# An antibody Fv against a MerR family regulator

The surface this antibody covers is a group of helices and adjoining loops on a MerR family transcriptional regulator from Bacteroidota. It mixes exposed hydrophobic side chains with charged residues and accessible backbone. None of these binders has been made or assayed, and all structures and outcomes are computed.

Target: MSNNFVHSSNKTTPSVPYKEVNEDHLKVYYPIGEVAEMLGVNVSLIRYWENEFDALKPVRNKKGNRFFTRNDLEYLRRIHQLVKVQGYTLDGAKKFLEESEQEWKRKQQLVQRLENIRAELQNLKRSLQL

Starting Fv: VH: EVQLVESGGDLVKPGGSLKLSCAASRFTYLFAYESWVRQTPDKRLEWVATIEVFLGDTYYPDSVKGRFTISRDNAKNTLYLQMSSLRSEDTAMYYCARTDLNFKEYWGQGTSVTVSS VL: DVVMTQTPLSLPVSLGDQASISCRSSQSLLLGGGNYALHWYLQKPGQSPKVLMYKASNRASGVSDRFSGSGSGTDFTLKISRVEAEDLGVYFCSQNLQGRRTFGAGTKLELK

Backbone model:
């Protein structure tokens, strides 16, 4: 489908809060079988991705069963988009996700630096007018 | 079988407003994209709005941006298109469509919108 | 936006013929992983469009292997190896690069 599968500016923010909890029918945790059904892949592939992607760390119950948060689901969607839709190899997808996180961090640092410079220039302008 | 049924198409004067609905026959999964696509009288297809159901992000082409709003009521499993500042070139058959992550896609039968003075 | 140009706009055929439809984009549709953001739809008379091919060469579920898609970059082709009556209708190509979607003008496959 259109623009949602080919987002070159797909921003991942690992801690981005889920939208308001009044978005009905949303669970806090999803078992691996439901996740597999939602992604249209086998459970074994999800287990494989968990082993290959360090950022994918679903919680486990006492029996060892996996439960995925909404952030885990978004990360899995990104893996699916890269590998199944765009055609990346697994190693290529790992590199892309690592670089995207580094690029986002670098961008945030630049924005903060520009804001600091702007604030310093405003302070200087004020002091010269006194 | 998932069925999508559009409603709300009507004859409207230029500058008017109209709200389209698209009801799904059964529950749809979170990982989906839901869209409005219109077919103009010359039979061309034009995409007009998309919502990513999971995150709620919305997208529009420039031709309708600021005039159309896509939204979803998750409890009713219903997709909406709020149209305002309608123009004669908005005259079309409006389809809703739902696409999963693996390109399985469902389309409704369409609802007709005519913008005429 | 990416302009999609289809040729021909009308394609008269006899049943059993091979048919070929061309789609050209104003920009490359290559995705970062090597797939293409190019899709084909078939709209039969009185029906809504249905996905026929996705990512240039993949058949949607239930689509006959008489359909094949090929191409790269900006030039794409849909082929039907042996036209049957159920194949008649209007074929659209579509791109979804950069989250913005556009369609070709359509190719009407019709009997001579």
């Amino acid at each position: 489908m259109s623009n949602n599968f080919v987002h070159s500016s797909n921003k991942t923010t690992p801690s981005v809060p889920y939208k308001e909890v009044n978005e009905d029918h949303l669970k806090v945790y999803y078992p691996i079988g439901e996740v597999a059904e939602m992604l249209g892949v086998n459970v074994s592939l999800i287990r494989y991705w968990e082993n290959e992607f360090d950022a994918l760390k679903p919680v486990r119950n006492k029996k060892g069963n996996r439960f995925f948060t909404r952030n885990d689901l978004e990360y899995l969607r990104r893996i699916h988009q890269l590998v199944k839709v765009q055609g990346y190899t697994l190693d290529g997808a790992k590199k892309f996700l690592e670089e995207s996180e580094q690029e986002w961090k670098r961008k945030q640092q630049l924005v903060q630096r520009l804001e600091n410079i702007r604030a310093e220039l405003q302070n200087l302008k004020r002091s010269l007018q006194l | 079988e998932v069925q999508l049924v559009e409603s709300g198409g009507d004859l409207v004067k230029p500058g008017g407003s109209l709200k389209l609905s698209c009801a799904a026959s059964r529950f749809t999964y979170l990982f989906a994209y839901e869209s409005w696509v219109r077919q103009t009288p010359d039979k061309r297809l034009e995409w007009v709005a998309t919502i990513e159901v999971f995150l709620g992000d919305t997208y529009y082409p420039d031709s309708v941006k600021g005039r159309f709003t896509i939204s979803r009521d998750n409890a009713k499993n219903t997709l909406y298109l709020q149209m305002s500042s309608l123009r004669s070139e908005d005259t079309a058959m409006y389809y809703c469509a739902r696409t999963d992550l693996n390109f399985k896609e469902y389309w409704g039968q369409g609802t007709s919108v005519t913008v005429s003075s | 936006d990416v302009v999609m140009t289809q040729t021909p706009l009308s394609l008269p055929v006899s049943l059993g013929d091979q048919a070929s439809i061309s789609c050209r984009s104003s920009q490359s549709l290559l995705l970062g992983g090597g797939n293409y953001a190019l899709h084909w739809y078939l709209q039969k008379p009185g029906q809504s469009p249905k996905v026929l091919m996705y990512k240039a060469s993949n058949r949607a579920s239930g689509v006959s292997d008489r359909f094949s898609g090929s191409g790269s970059g900006t030039d794409f082709t849909l082929k039907i190896s042996r036209v049957e009556a159920e194949d008649l209708g209007v074929y659209f190509c579509s791109q979804n690069l950069q989250g913005r979607r556009t369609f070709g003008a359509g190719t009407k496959l019709e009997l001579k």

Numbering runs sequentially along each chain. At the start, heavy CDR-H1 and CDR-H2 cover the target's Met38, Leu39, Leu73 and Arg77, CDR-H3 reaches His80 and Val85, and light CDR-L1 runs alongside Gln86. Each candidate is built from, and compared with, the best design so far, called the reference.

## 1. Heavy L30K and light L97R

Heavy Leu30 rests on the target's Leu26, Tyr30 and Met38, while light Leu97 has no persistent contact. Predicted binding is stronger, and this pair becomes the reference.

Lys30 lies against the target's Glu37 and Met38, and Arg97 makes no lasting contact. The pose shifts, bringing heavy Phe54 onto the target's Tyr30 and Met38 but costing heavy Tyr29 its hydrogen bond to Glu37. Positive charge near that glutamate may help, though neither substitution can be credited alone.

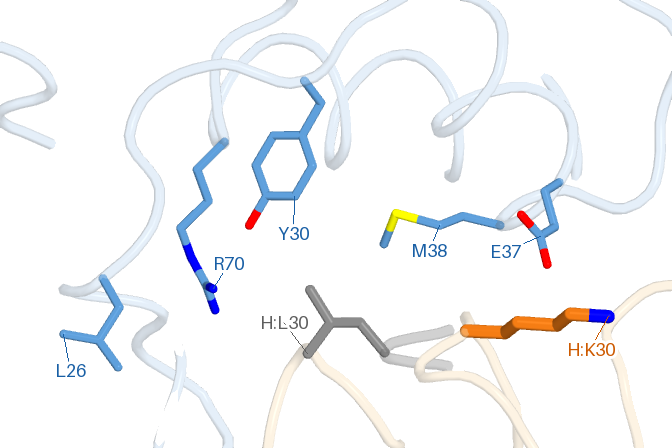
Heavy L30K with the old side chain in gray, the new in orange, and target residues including Leu26, Glu37 and Met38 in blue. In every panel, a dashed line is a polar contact in that particular model; the description keeps to bonds found in a majority of the models.

## 2. Heavy L101I

Leu101, in CDR-H3, fits against the target's Leu39, Arg77 and His80. The candidate ranks far worse.

No reliable pose emerges. Isoleucine is equally hydrophobic but branches closer to the backbone, so shape is probably what this site discriminates.

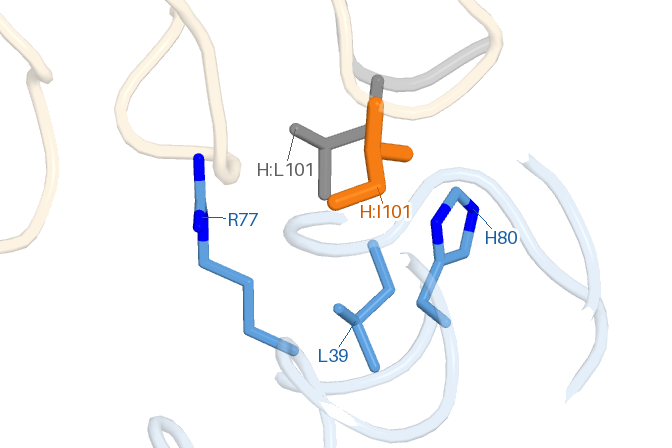
Heavy L101I overlaid on the earlier pose, with target Leu39, Arg77 and His80.

## 3. Light N35V

Asn35 hydrogen-bonds to the backbone of the target's Val85, packs against Gln86 and forms a main-chain hydrogen bond with it. Valine is predicted to destabilize the complex severely.

The binder cannot be placed with confidence. Valine has no side-chain hydrogen-bond donor, which likely leaves the target's backbone without a partner.

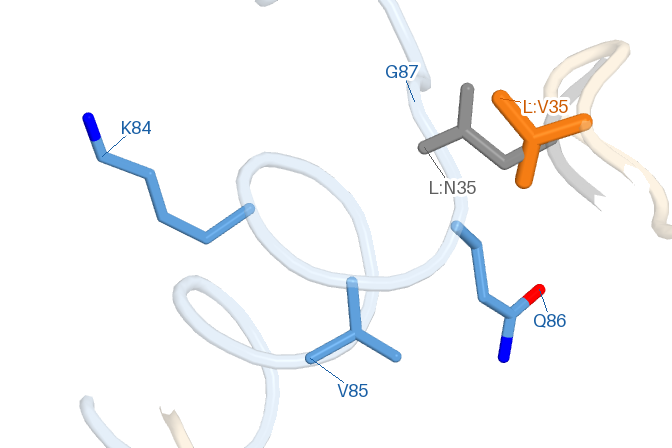
Light N35V beside target Lys84, Val85, Gln86 and Gly87.

## 4. Light G33R

Gly33, in CDR-L1, shares a backbone hydrogen bond with the target's Gln86. The modelled interaction gets much weaker.

There is no dependable pose to inspect. Glycine permits close approach and unusual backbone angles, and a side chain could interfere with either.

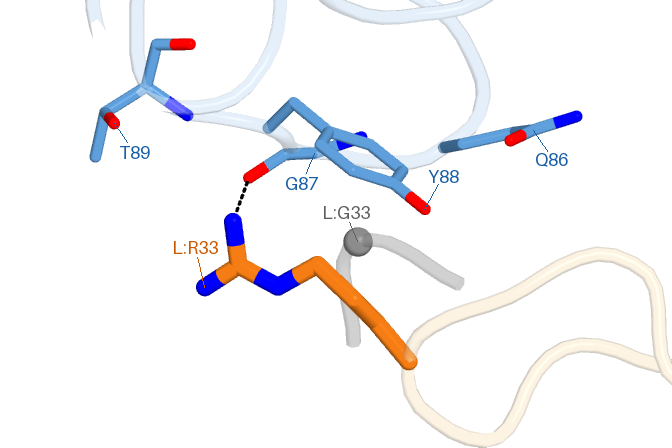
Light G33R near target Gln86, Gly87 and Tyr88.

## 5. Light G32I and G33L

Gly32 only grazes the target's Gln86 and Tyr88, while Gly33 makes the backbone bond to Gln86. Together the substitutions rank far worse.

Again the placement is uncertain. With both a charged and a hydrophobic replacement faring badly, position 33 seems to need glycine's smallness or flexibility. The effect of G32I cannot be separated.

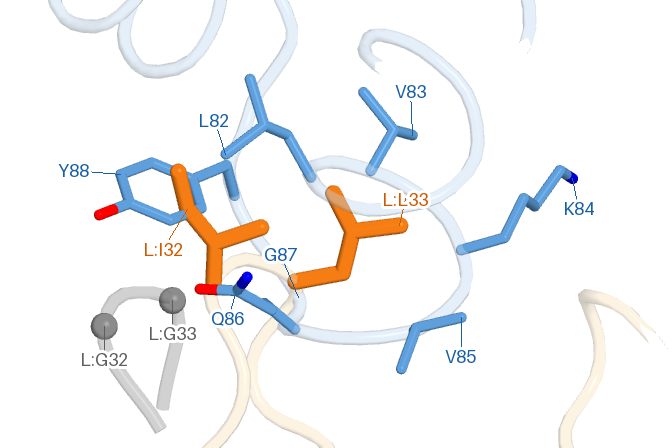
Light G32I and G33L overlaid on the earlier pose, along target Leu82 to Tyr88.

## 6. Heavy F103I

Phe103, in CDR-H3, sits on the target's Val85. With isoleucine, predicted binding is much weaker.

Ile103 hardly reaches Val85 and the pose moves. Heavy Leu101 leaves the target's Arg77, and heavy Asn102 loses its hydrogen bond to the Leu39 backbone. The ring may therefore help position the whole loop.

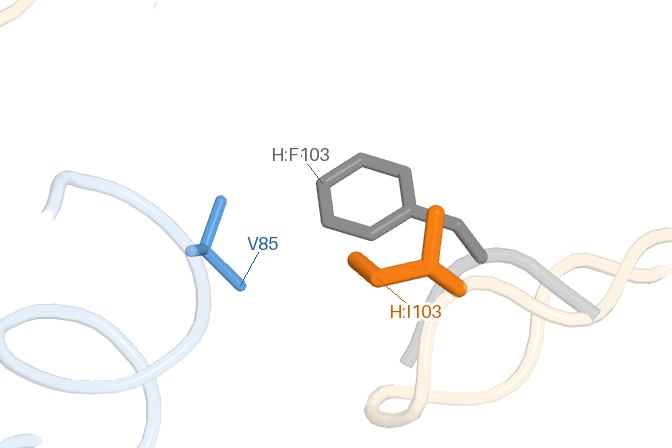
Heavy F103I and target Val85, with the earlier binder superimposed on the new pose.

## 7. Heavy E52D

Glu52, in CDR-H2, forms a salt bridge with the target's Arg77. The substitution is predicted to stabilize the complex, and the reference now carries it.

Asp52 keeps the bridge with a side chain one carbon shorter. As the pose adjusts, light Lys55 regains a starting contact with the target's Val85, while heavy Phe54 leaves Tyr30 and heavy Leu55 leaves Arg77. The shorter acid may hold the charge pair with less flexibility, or allow better seating elsewhere.

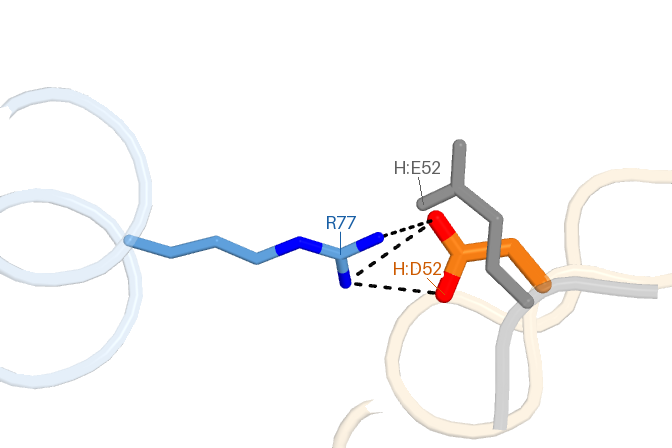
Heavy E52D with target Arg77.

## 8. Heavy F103Y

Tyrosine adds a hydroxyl to the ring that rests on the target's Val85. Predicted binding is essentially unchanged, and the reference keeps phenylalanine.

The pose shifts and Tyr103 only brushes Val85. Isoleucine also had little contact there, so that contact cannot explain their different outcomes. An aromatic ring supporting the loop would fit both.

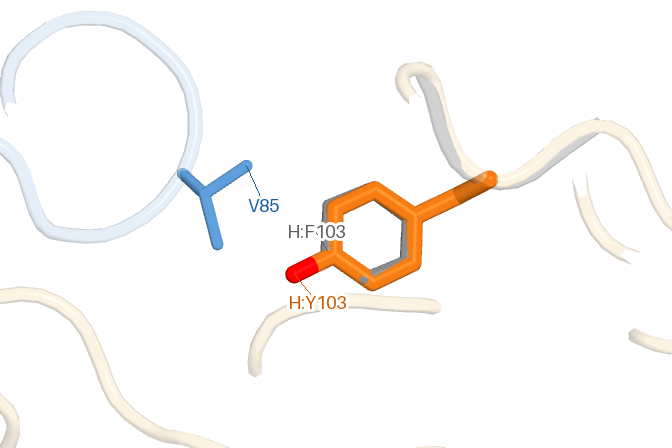
Heavy F103Y next to target Val85.

## 9. Heavy F31L

Phe31, in CDR-H1, nestles among the target's Met38, Leu39, Leu73 and Arg77. The modelled interaction becomes far weaker.

No convincing pose is found. Leucine is smaller and lacks a flat face, so it probably cannot span this largely hydrophobic patch.

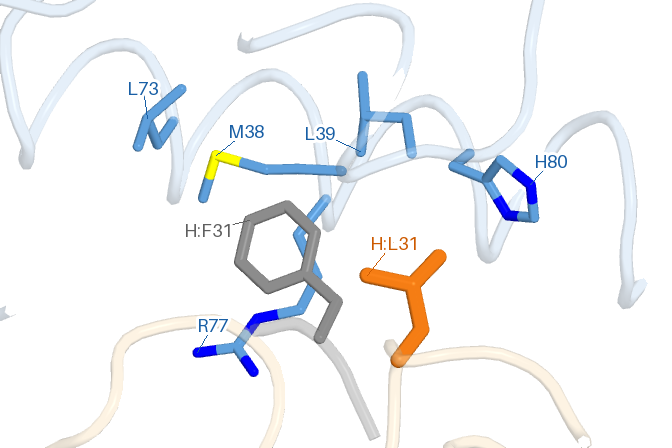
Heavy F31L among target Met38, Leu39, Leu73 and Arg77.

## 10. Light N35D

Here an acid of nearly the same shape replaces the amide that bonds to the target's Val85 backbone and lies against Gln86. The candidate ranks worse.

The binder adopts a different pose, in which Asp35 has no consistent target contact. Like valine, a charged aspartate cannot donate a side-chain hydrogen bond, which suggests that asparagine's donor is the important feature.

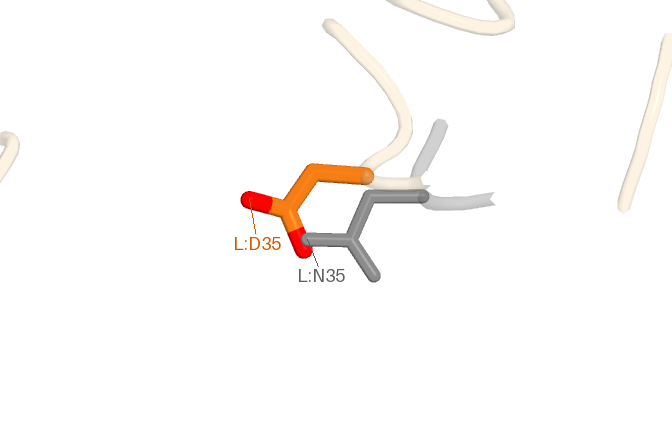
Light N35D, with the earlier binder superimposed on the new pose.

## 11. Heavy K30T and light L31Y

In the current reference, heavy Lys30 only skims the target's Met38, and light Leu31 leans on Gln86. The pair is predicted to destabilize the complex greatly.

In the shifted pose, Thr30 still skims Met38, but Tyr31 has no regular contact. A bulky ring disturbing CDR-L1 is plausible, although the threonine may contribute.

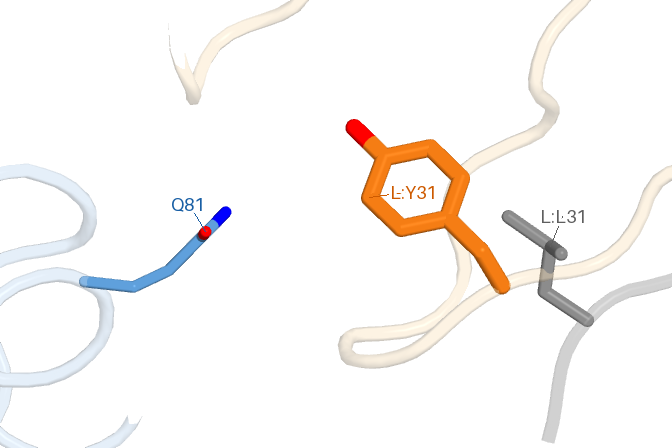
Light L31Y and target Gln81, with the earlier binder superimposed on the new pose.

## 12. Heavy Y29N and K30I

Tyr29 and Lys30 each make only glancing contact with the target's Met38. Predicted binding is stronger, and both substitutions enter the reference.

Asn29 packs against Met38 and hydrogen-bonds to its backbone, while Ile30 covers the target's Leu26 and Met38. The pose shifts, with heavy Phe54 gaining Arg77 but losing Met38 and its backbone bond to Arg70. Heavy Tyr33 also loses its hydrogen bond to Arg77. Two loosely engaged residues now have suitable partners, which probably outweighs these losses, though their separate shares are unknown.

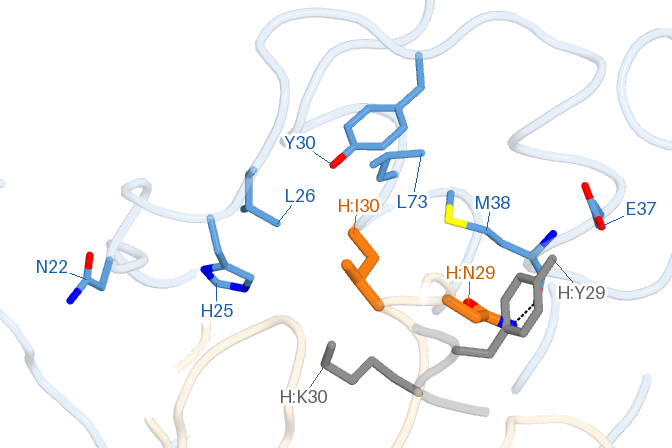
Heavy Y29N and K30I with target residues including Leu26, Glu37 and Met38.

## 13. Heavy F54L

Phe54 lies along the target's Arg70, Leu73, Glu74 and Arg77. The candidate ranks about the same, so Phe54 stays.

Leu54 touches the same residues. Heavy Ile30 additionally reaches the target's Arg70 and Leu73, and heavy Phe31 reaches Val35, without evident benefit. This helix face appears to accept hydrophobic cover with or without a ring.

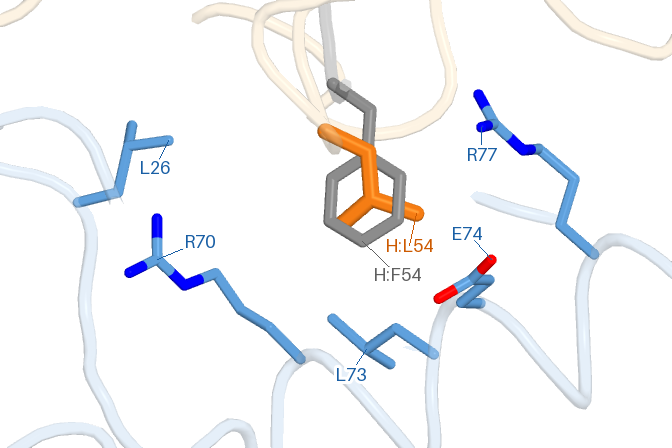
Heavy F54L against target Arg70, Leu73, Glu74 and Arg77.

## 14. Heavy L55N and F103L

Leu55 rests on the target's Glu74 and Arg77, and Phe103 on Val85. The modelled interaction gets weaker, leaving the reference unchanged.

Asn55 scarcely meets the target's Arg70 and Arg77, and Leu103 has no sustained contact, although heavy Leu101 picks up Leu39 and Gln81. Reduced packing at position 55, loss of the ring at 103, or both could be responsible.

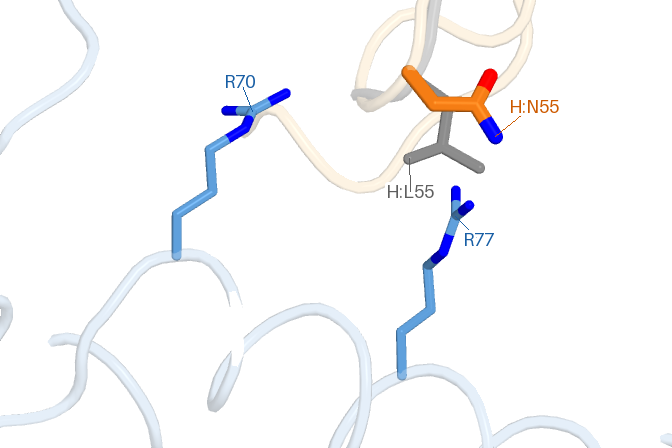
Heavy L55N near target Arg70 and Arg77, with the earlier binder superimposed on the new pose.

## The resulting design

Candidate 12 is the best overall. It carries heavy Y29N, L30I and E52D with light L97R, ranks far better than the start, and has a confidently predicted interface.

Final Fv: VH: EVQLVESGGDLVKPGGSLKLSCAASRFTNIFAYESWVRQTPDKRLEWVATIDVFLGDTYYPDSVKGRFTISRDNAKNTLYLQMSSLRSEDTAMYYCARTDLNFKEYWGQGTSVTVSS VL: DVVMTQTPLSLPVSLGDQASISCRSSQSLLLGGGNYALHWYLQKPGQSPKVLMYKASNRASGVSDRFSGSGSGTDFTLKISRVEAEDLGVYFCSQNRQGRRTFGAGTKLELK

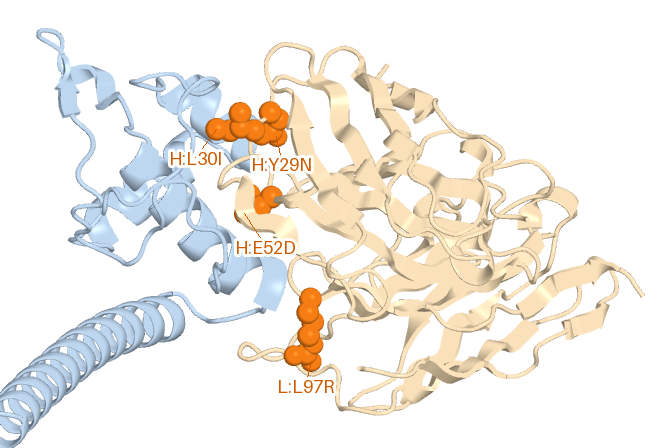
The whole final complex, with the target pale blue, the binder pale orange and side chains that differ from the start as orange spheres.

## What this target wants

The predictions favor closely fitted hydrophobic side chains on the target's helices: heavy Phe31 among Met38, Leu39, Leu73 and Arg77, and heavy Leu101 against Arg77 and His80. Heavy 103, beside the target's Val85, does best as phenylalanine or tyrosine, while heavy 54 accepts phenylalanine or leucine. Heavy Asn29 and Ile30 are favored as a pair around the target's Met38.

The preferred polar contacts are a short acid at heavy 52 for the target's Arg77, and light Gly33 and Asn35 for the backbone of its Val85 and Gln86. Heavy Asn102 and light Gly34 also make hydrogen bonds, but are never varied.

The predictions argue against bulk at light 33, losing the amide at light 35, shrinking heavy Phe31, and isoleucine at heavy 101 or 103. On this surface, even a conservative substitution can greatly weaken predicted binding if it changes the shape.